Researcher: These are the two sequences to keep at hand. The target is a nucleotidyl transferase AbiEii/AbiGii toxin family protein from the Terrabacteria group, possibly one domain of it.
Target: ECLVGVPAAVAVPCMTIPWQIAQKLHAVTAVLEEPKVNDRAHDLVDLQLLEGLLLDADLMPTRSACIAIFEARAQHPWPPRVATLPHWPLIYAGALEGLDHLELARTVDAAAQAVQRFVARIDRATKR
Starting binder, an antibody Fv with heavy chain H: and light chain L: VH: QVQLKQSDAELVKPGASVKISCKASGYISDNPRIHWVKQKPEQGLDWIGYIVIGDGDTKYNEKFKDKVTLTADKSSSTASMHLNSLTSEDSAVYFCKRRVSFRYYWGQGTTLTVSS VL: DILMTQSHKFMSTSVGDRVSITCKASQDVSNILAWYQQKPGRSPKVLIYSASNRHTGVPDRFTGSGSGTDFTLTISNVQSEDLTDYFCQQDANGRLTFGVGTKLELK

A model of the two together, with the target as the first chain:
Amino acid sequence: ECLVGVPAAVAVPCMTIPWQIAQKLHAVTAVLEEPKVNDRAHDLVDLQLLEGLLLDADLMPTRSACIAIFEARAQHPWPPRVATLPHWPLIYAGALEGLDHLELARTVDAAAQAVQRFVARIDRATKR
Amino acid sequence: QVQLKQSDAELVKPGASVKISCKASGYISDNPRIHWVKQKPEQGLDWIGYIVIGDGDTKYNEKFKDKVTLTADKSSSTASMHLNSLTSEDSAVYFCKRRVSFRYYWGQGTTLTVSS
Amino acid sequence: DILMTQSHKFMSTSVGDRVSITCKASQDVSNILAWYQQKPGRSPKVLIYSASNRHTGVPDRFTGSGSGTDFTLTISNVQSEDLTDYFCQQDANGRLTFGVGTKLELK
């Protein structure tokens, strides 16, 4: 994993940015079976940063990756609803530590709204 | 594409006030952060401060706190820098800049000339 | 404020050479440091972000290194278009400070 702001975990080939967005969108919007709870609020930070890397880019590759990932996983549909959970504010605040220099939403609810808008932009992508 | 477009060059008299604007386009987040930077000819860059367009939050370099007032208009996505009581020391090129994730965007610069 | 010091205001080099420009922060800025190139009358152009990452479109001959307080921009195989001004910027505390710059000149 070679993305800026995402720590390297193992020596693996870098995933493309569209693929990373699709994986994180699926993970952060997953509804898990009890007793598991979705703890992925930090992906909202990553998704805001990844959107910033694609501001001038064609989003068709990202849309294709999202559809492929959501279909392959077959757990919930594309496009997802980006909702927050009651325990997420603390997780999100922790994920923001050391990132004061970046243009990031300050609350988890604002972050979810920003990522929801990103999902909509991806879903509206068409060939040009 | 993300752009920062600044207002045109200004020629003003000492003692006057001036407004320099910076319009952000191409990607509108809820809270764009616009930094302002001063550069005198053949000199380094001085950070003036920033304003967040959405909520109006500001931070100033103490050196400029009595000289500069930063404002923003969310509907036009425009940040403005107001300089008061102009002297020849205020003659410079003023830049706005924005950082989105790991992309850096600079306005084209606005030249201010304060001449008697 | 965090002071950014570039020890050489001018550096002489030749086309094809390797040159290293240094920047020292008065406090630990982690890797939150950028390098800029600026040509006369132009806006600064970012070369390196997060101390070591090349910005999109920047040639491979530009390399950033360092962390904490000591940072280096290295230009390998200097080209004639590289003979201009370079400065660092930190953003670790939300208050930008800039090095005064190093002008790279033909020997």
Residues are numbered sequentially along each chain. Where on the target does this antibody sit?

Modeller: On a patch built from helices and loops. The helices supply target Q48, E51, G52, L53, A114, R117 and R121; the loops supply target L55, D56 and the stretch from G98 to R106. It is a mixed surface, with acids at E51, D56, D100 and E103, bases at R106, R117 and R121, and leucines between them. Every structure and every binding effect discussed here is inferred by computation; none has been observed in an experiment.

Researcher: What does the starting binder place there?

Modeller: Mostly its heavy chain. In CDR-H1, H:Y27 lies against target E51 and L55 and hydrogen-bonds to E51, H:S29 hydrogen-bonds to target E103, H:D30 forms a salt bridge with target R117, and H:R33 reaches the backbone of target D100. In CDR-H2, H:D57 pairs with target R106. In CDR-H3, H:R98 forms a salt bridge with target E103, H:R99 rests on target L102, and H:S101, H:F102 and H:R103 meet target residues 49 to 53. The light chain adds L:I32 and L:D91, both beside target H101.

Researcher: The first trial is H:N31H, in CDR-H1. If that variant is made, does it lose its grip on the target?

Modeller: No, its predicted grip stays about the same. H:N31 only grazes target E103. The histidine does much more: it lies against target E103, L104 and A105 and hydrogen-bonds to the backbone of L104 and A105. Those extra contacts bring no predicted gain, and the contacts alone don't say why. The starting design stays the incumbent.

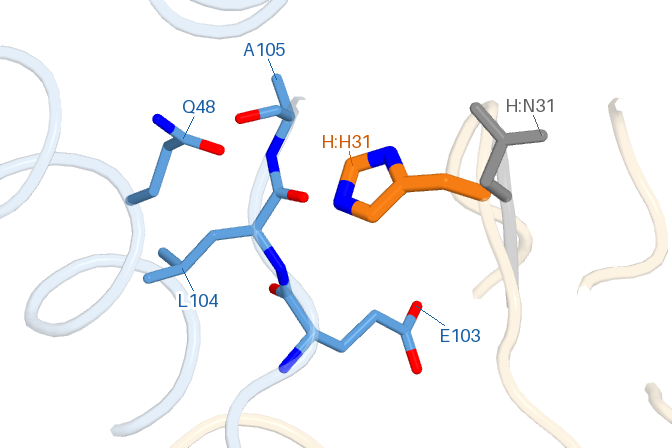
H:N31H, with the old side chain in gray, the new one in orange and target residues Q48, E103, L104 and A105 in blue. Each close-up shows one of several predicted models, with close polar atoms joined by dashes; the description keeps to bonds found in a majority of the models.

Researcher: Now suppose the incumbent acquires H:R99H, in CDR-H3. Which direction does binding move?

Modeller: Downward, most likely. H:R99 lies along target L102, while the histidine makes only loose contact with target H101, L102 and E103. The salt bridge between H:D57 and target R106 disappears as well. A plausible reason is that histidine is shorter than arginine and covers less of the leucine. The mutation is dropped.

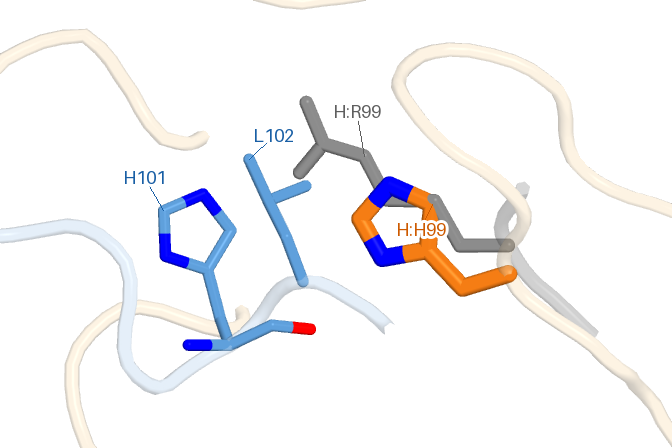
H:R99H beside target residues H101 and L102.

Researcher: Next door is H:R98H. Compare that variant with the incumbent: which binds the target more tightly?

Modeller: The incumbent, by a wide predicted margin. H:R98 holds target E103 through a salt bridge. With histidine there, the model can't place the side chain reliably, so no replacement contact can be described. Histidine is shorter and mostly uncharged at neutral pH, so it is probably a poor partner for a glutamate that arginine pairs with well. The incumbent is unchanged.

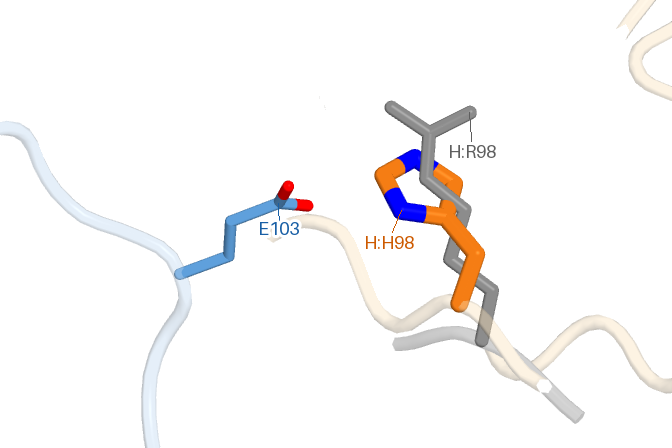
H:R98H at target residue E103.

Researcher: Back in CDR-H1, predict the direction in which H:Y27G shifts affinity.

Modeller: Downward; affinity likely drops. H:Y27 covers target E51 and L55 and hydrogen-bonds to E51. Glycine has no side chain, so all that remains is a faint touch on L55. Neighbouring H:I28 moves onto target Q48 and E51, but H:S29 loses its hydrogen bond to target E103. The likely cause is the loss of an aromatic ring and its hydroxyl, which the isoleucine doesn't make up for. This one isn't carried forward either.

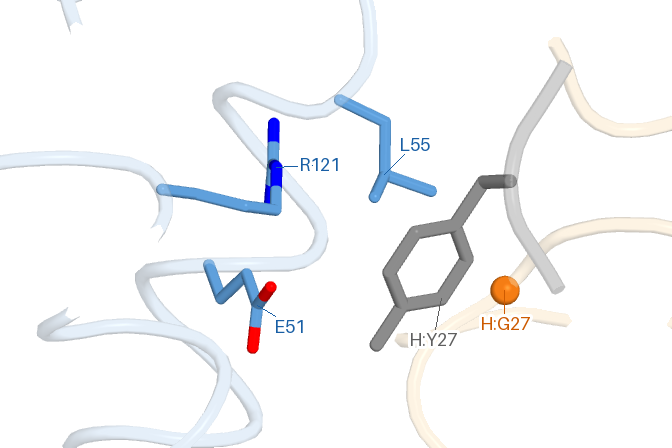
H:Y27G near target residues E51, L55 and R121.

Researcher: H:S101Y puts a large aromatic in the middle of CDR-H3. Does the binder hold the target more firmly with it?

Modeller: No, far less firmly, by prediction. H:S101 is small, sits against target L49 and G52, and hydrogen-bonds to the backbone of L49. The tyrosine has no dependable placement in the model. The simplest inference is size: a spot that suits serine may have no room for a bulky ring. The incumbent stays.

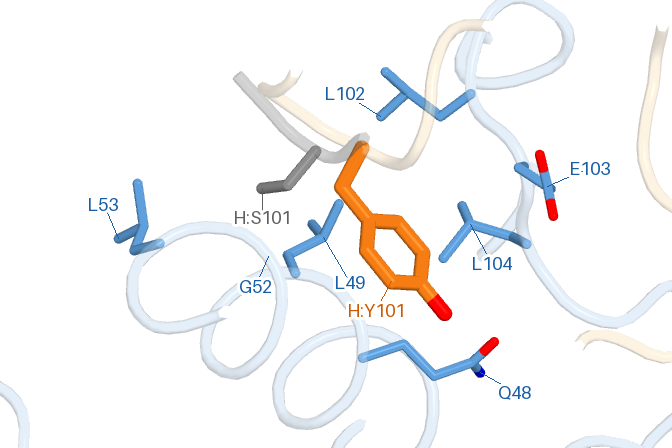
H:S101Y among target residues Q48, L49, G52, L53, L102, E103 and L104.

Researcher: H:P32A trims a proline in CDR-H1. Is that bad news for binding?

Modeller: No, it's good news: the variant is predicted to bind better. The residue itself hardly matters to the target, since proline and alanine both just brush target E103. The changes are around it. H:N31 now lies against target L104 and A105, and H:R33 gains a hydrogen bond to the backbone of target L102. In exchange, H:S29 lets go of target E103, H:R99 of L102, and H:S101 of the L49 backbone. Perhaps losing the rigid proline ring lets the loop settle differently. H:P32A is kept and becomes the new incumbent.

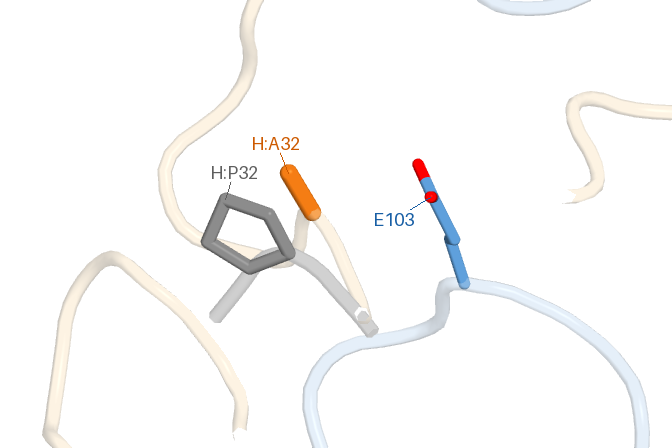
H:P32A near target residue E103.

Researcher: On top of H:P32A comes H:F102E, which swaps an aromatic for an acid in CDR-H3. Does that variant lose grip?

Modeller: No, its grip is predicted to tighten. That is surprising from the contacts, because H:F102 lies against target L53 and the glutamate scarcely meets it. No new target contact explains the gain. One tentative idea is that an acid is at ease among the arginines of this loop, H:R98, H:R99 and H:R103. The incumbent now carries H:P32A/F102E.

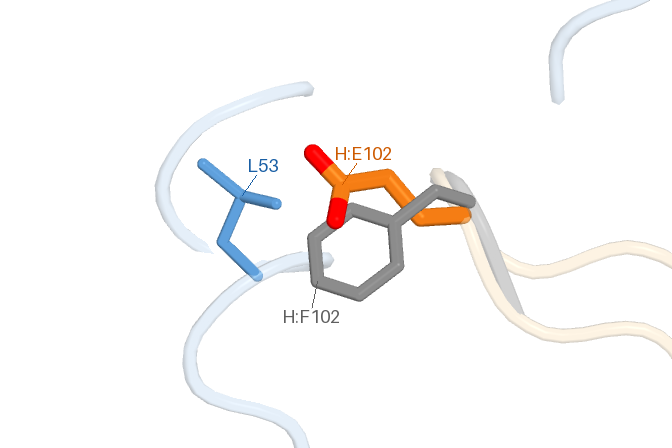
H:F102E near target residue L53.

Researcher: H:Y104F removes only a hydroxyl, at the end of CDR-H3. Which way does binding move?

Modeller: Downward, most likely. Neither the tyrosine nor the phenylalanine has a steady contact with the target, so any effect must be indirect. H:Y27 picks up a hydrogen bond to target E51 and both a hydrogen bond and packing with target R121, while H:N31 loses target L104. On contacts alone that looks like a fair trade, so they don't explain the drop. The hydroxyl may help support the loop from within the antibody. The mutation is not kept.

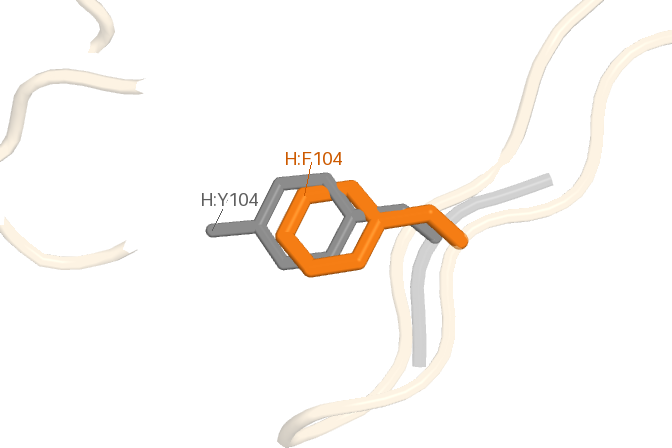
H:Y104F, with no target residue close enough to be drawn.

Researcher: Compare the H:V52I variant, in CDR-H2, with the incumbent: which binds more tightly?

Modeller: Neither; the predictions rank them as equivalent. Neither side chain has a steady target contact. Elsewhere, H:R99 settles on target L102 and H:N31 gives up a hydrogen bond to target Q48. Valine and isoleucine are both greasy and differ by one carbon, so a small effect is unsurprising. The incumbent stands.

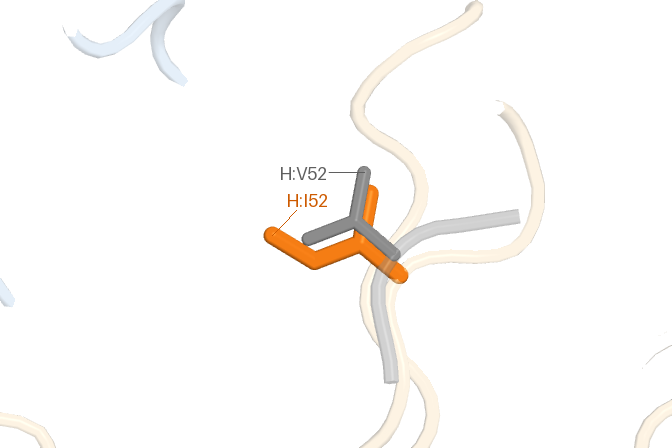
H:V52I, with no target residue close enough to be drawn.

Researcher: H:N31 comes up again, this time as H:N31G. Predict the direction of the shift in affinity.

Modeller: Downward, and steeply. In the incumbent, H:N31 hydrogen-bonds to target Q48 and lies against target E103, L104 and A105. Glycine keeps only a light touch on E103. Histidine was tolerated here in the starting design, so the position seems to accept different polar side chains but not the absence of one. H:N31 stays.

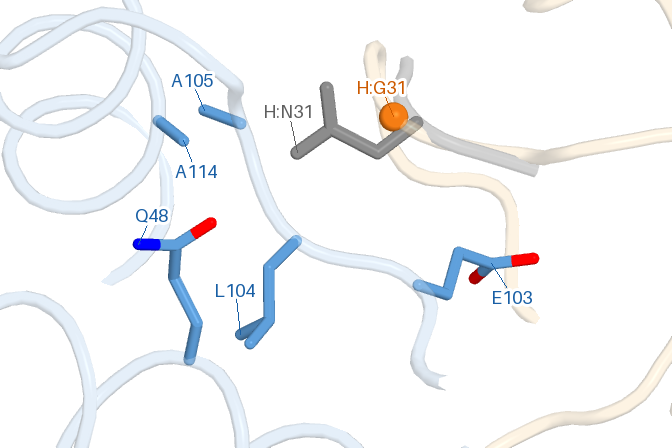
H:N31G near target residues Q48, E103, L104, A105 and A114.

Researcher: H:D57S removes the acid that faces target R106. Does the binder hold on more firmly without it?

Modeller: No, about as firmly as before, according to the model. The salt bridge with target R106 is gone and the serine has no steady target contact. H:D30 also loses its packing on target R117, and H:N31 its hydrogen bond to Q48. That so little follows suggests this bridge contributes little, perhaps because pulling two charged groups out of water costs about what their pairing returns. It also makes the loss of the same bridge a doubtful explanation for the drop with H:R99H. The incumbent is unchanged.

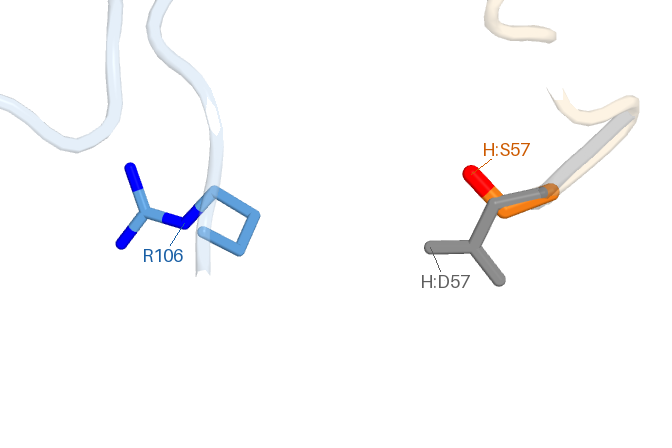
H:D57S at target residue R106.

Researcher: Is H:R99N bad news for binding?

Modeller: Yes, the predicted news is bad. In the incumbent, H:R99 touches target H101, L102 and E103 only lightly, and asparagine keeps just a trace of contact with E103. Histidine was also predicted to be worse here, in the starting design. Both replacements are shorter than arginine, so reach is a reasonable common reason. H:R99 is retained.

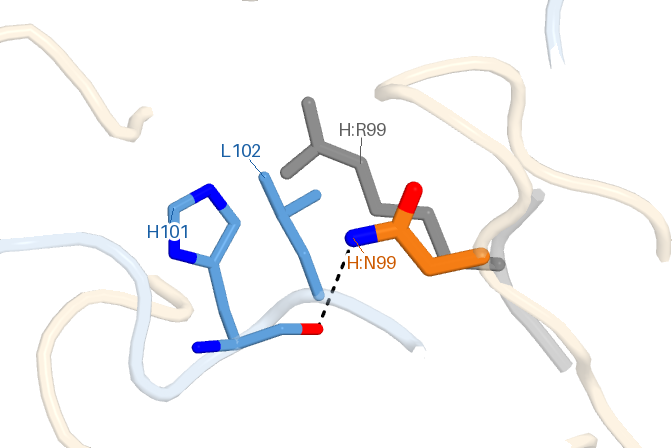
H:R99N near target residues H101 and L102.

Researcher: H:R98K keeps the positive charge opposite target E103. Does this variant lose grip?

Modeller: Yes, its grip is predicted to loosen greatly. Lysine still forms the salt bridge with target E103, but it no longer lies against that residue as arginine does. H:Y27 gains contacts with target E51 and R121, and H:N31 loses L104. Charge alone therefore seems insufficient; arginine's broad, flat end group may be what matters. The incumbent holds.

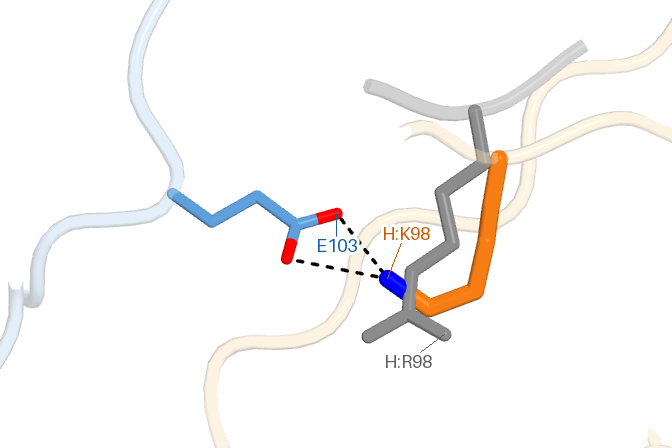
H:R98K at target residue E103.

Researcher: And the reverse, H:R98F, which is flat but uncharged? Which direction does binding move?

Modeller: Far downward, most likely. Phenylalanine does lie against target E103, but it can't form the salt bridge. H:R33 moves onto E103 too, and H:Y27 gains target E51 and R121, without rescuing the prediction. With H:R98H and H:R98K, this suggests the site needs arginine's charge and its shape together. H:R98 stays.

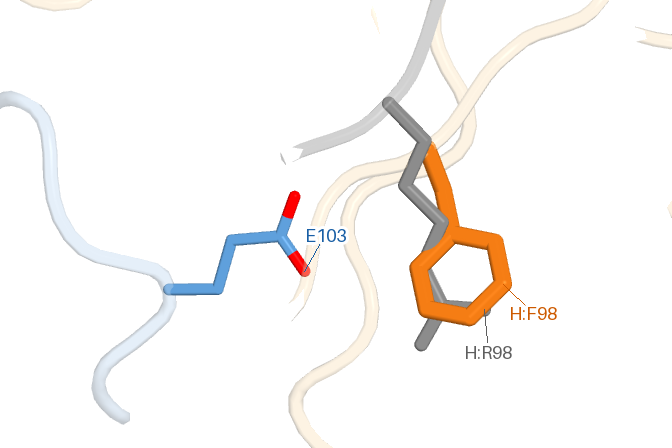
H:R98F at target residue E103.

Researcher: Turning to the light chain, compare the L:D91T variant with the incumbent. Which binds more tightly?

Modeller: The incumbent, by prediction. L:D91, in CDR-L3, rests against target H101, and threonine makes much weaker contact with it. An acid may simply suit a histidine better than a neutral side chain does. L:D91 remains.

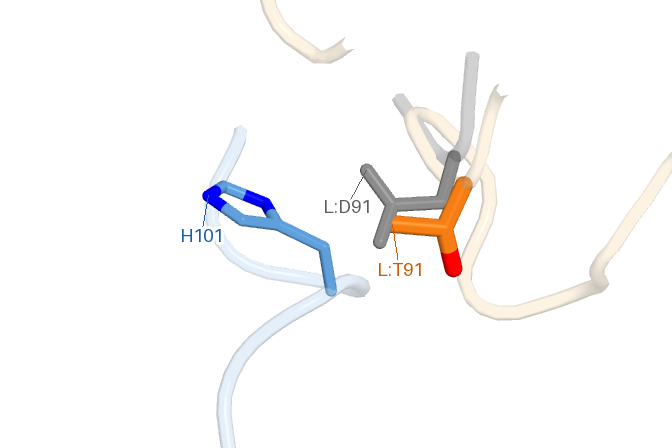
L:D91T beside target residue H101.

Researcher: H:R103W swaps a long basic side chain for a large aromatic in CDR-H3. Where does affinity go?

Modeller: Sharply downward, the model expects. Yet both side chains lie against target L55, and H:Y27 even gains packing on target R121, so the contacts don't explain the size of the loss. The lost positive charge, on a patch with several acids, is one possible factor. The mutation is rejected.

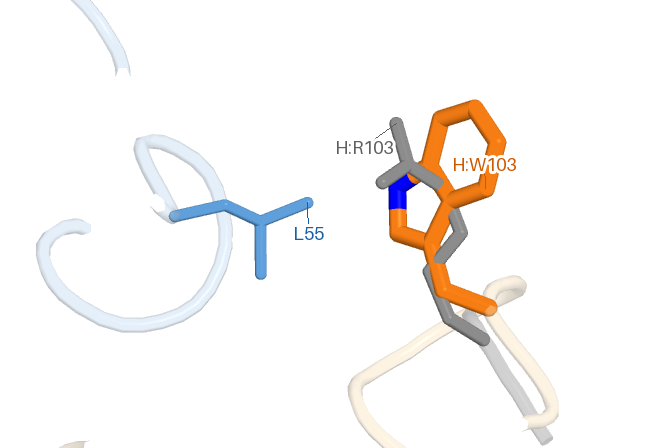
H:R103W at target residue L55.

Researcher: Which design comes out best, then?

Modeller: The incumbent carrying H:P32A/F102E, predicted to bind far better than the starting design. Its modelled interface is only moderately confident.
Best design: VH: QVQLKQSDAELVKPGASVKISCKASGYISDNARIHWVKQKPEQGLDWIGYIVIGDGDTKYNEKFKDKVTLTADKSSSTASMHLNSLTSEDSAVYFCKRRVSERYYWGQGTTLTVSS VL: DILMTQSHKFMSTSVGDRVSITCKASQDVSNILAWYQQKPGRSPKVLIYSASNRHTGVPDRFTGSGSGTDFTLTISNVQSEDLTDYFCQQDANGRLTFGVGTKLELK

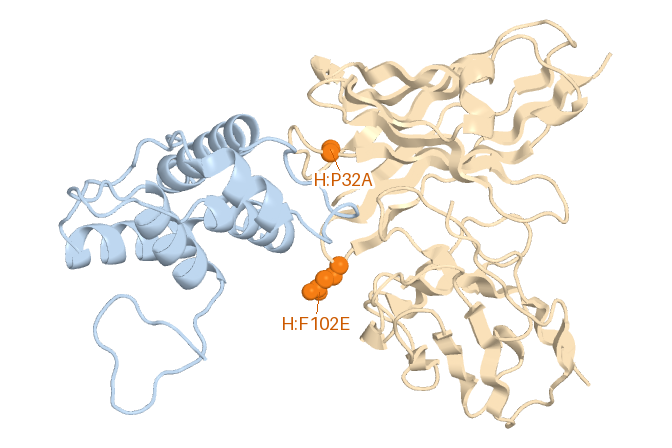
The whole complex, with the target in pale blue, the binder in pale orange, and the side chains that differ from the start, H:A32 and H:E102, as orange spheres.

Researcher: What does this target want from a binder?

Modeller: Above all, the predictions favor an arginine at H:98 facing target E103. Histidine, lysine and phenylalanine all fall far short, so neither charge nor flatness is enough alone. They also favor arginine at H:99, where two shorter side chains do worse, and at H:103, where tryptophan does much worse for reasons less clear.

Researcher: And outside those arginines?

Modeller: Keep a polar side chain at H:31, near target Q48 and E103 to A105; asparagine and histidine serve, glycine does not. Keep the tyrosine at H:27 over target E51 and L55, something small at H:101, and the acid at L:91 beside target H101. The tyrosine at H:104 is worth keeping even though it doesn't touch the target.

Researcher: Where is there freedom, and what should be avoided?

Modeller: H:52 tolerates isoleucine, and H:57 can apparently lose its salt bridge with target R106 at little cost. Alanine at H:32 and glutamate at H:102 are both favored, though neither gains a direct contact, so the reasons stay tentative. Avoid glycine where a side chain covers the target, bulk at H:101, and any substitute for H:R98 chosen on charge alone. And don't judge a mutation by tallying contacts: H:N31H adds several for no predicted gain, while H:F102E gives one up and is predicted to improve.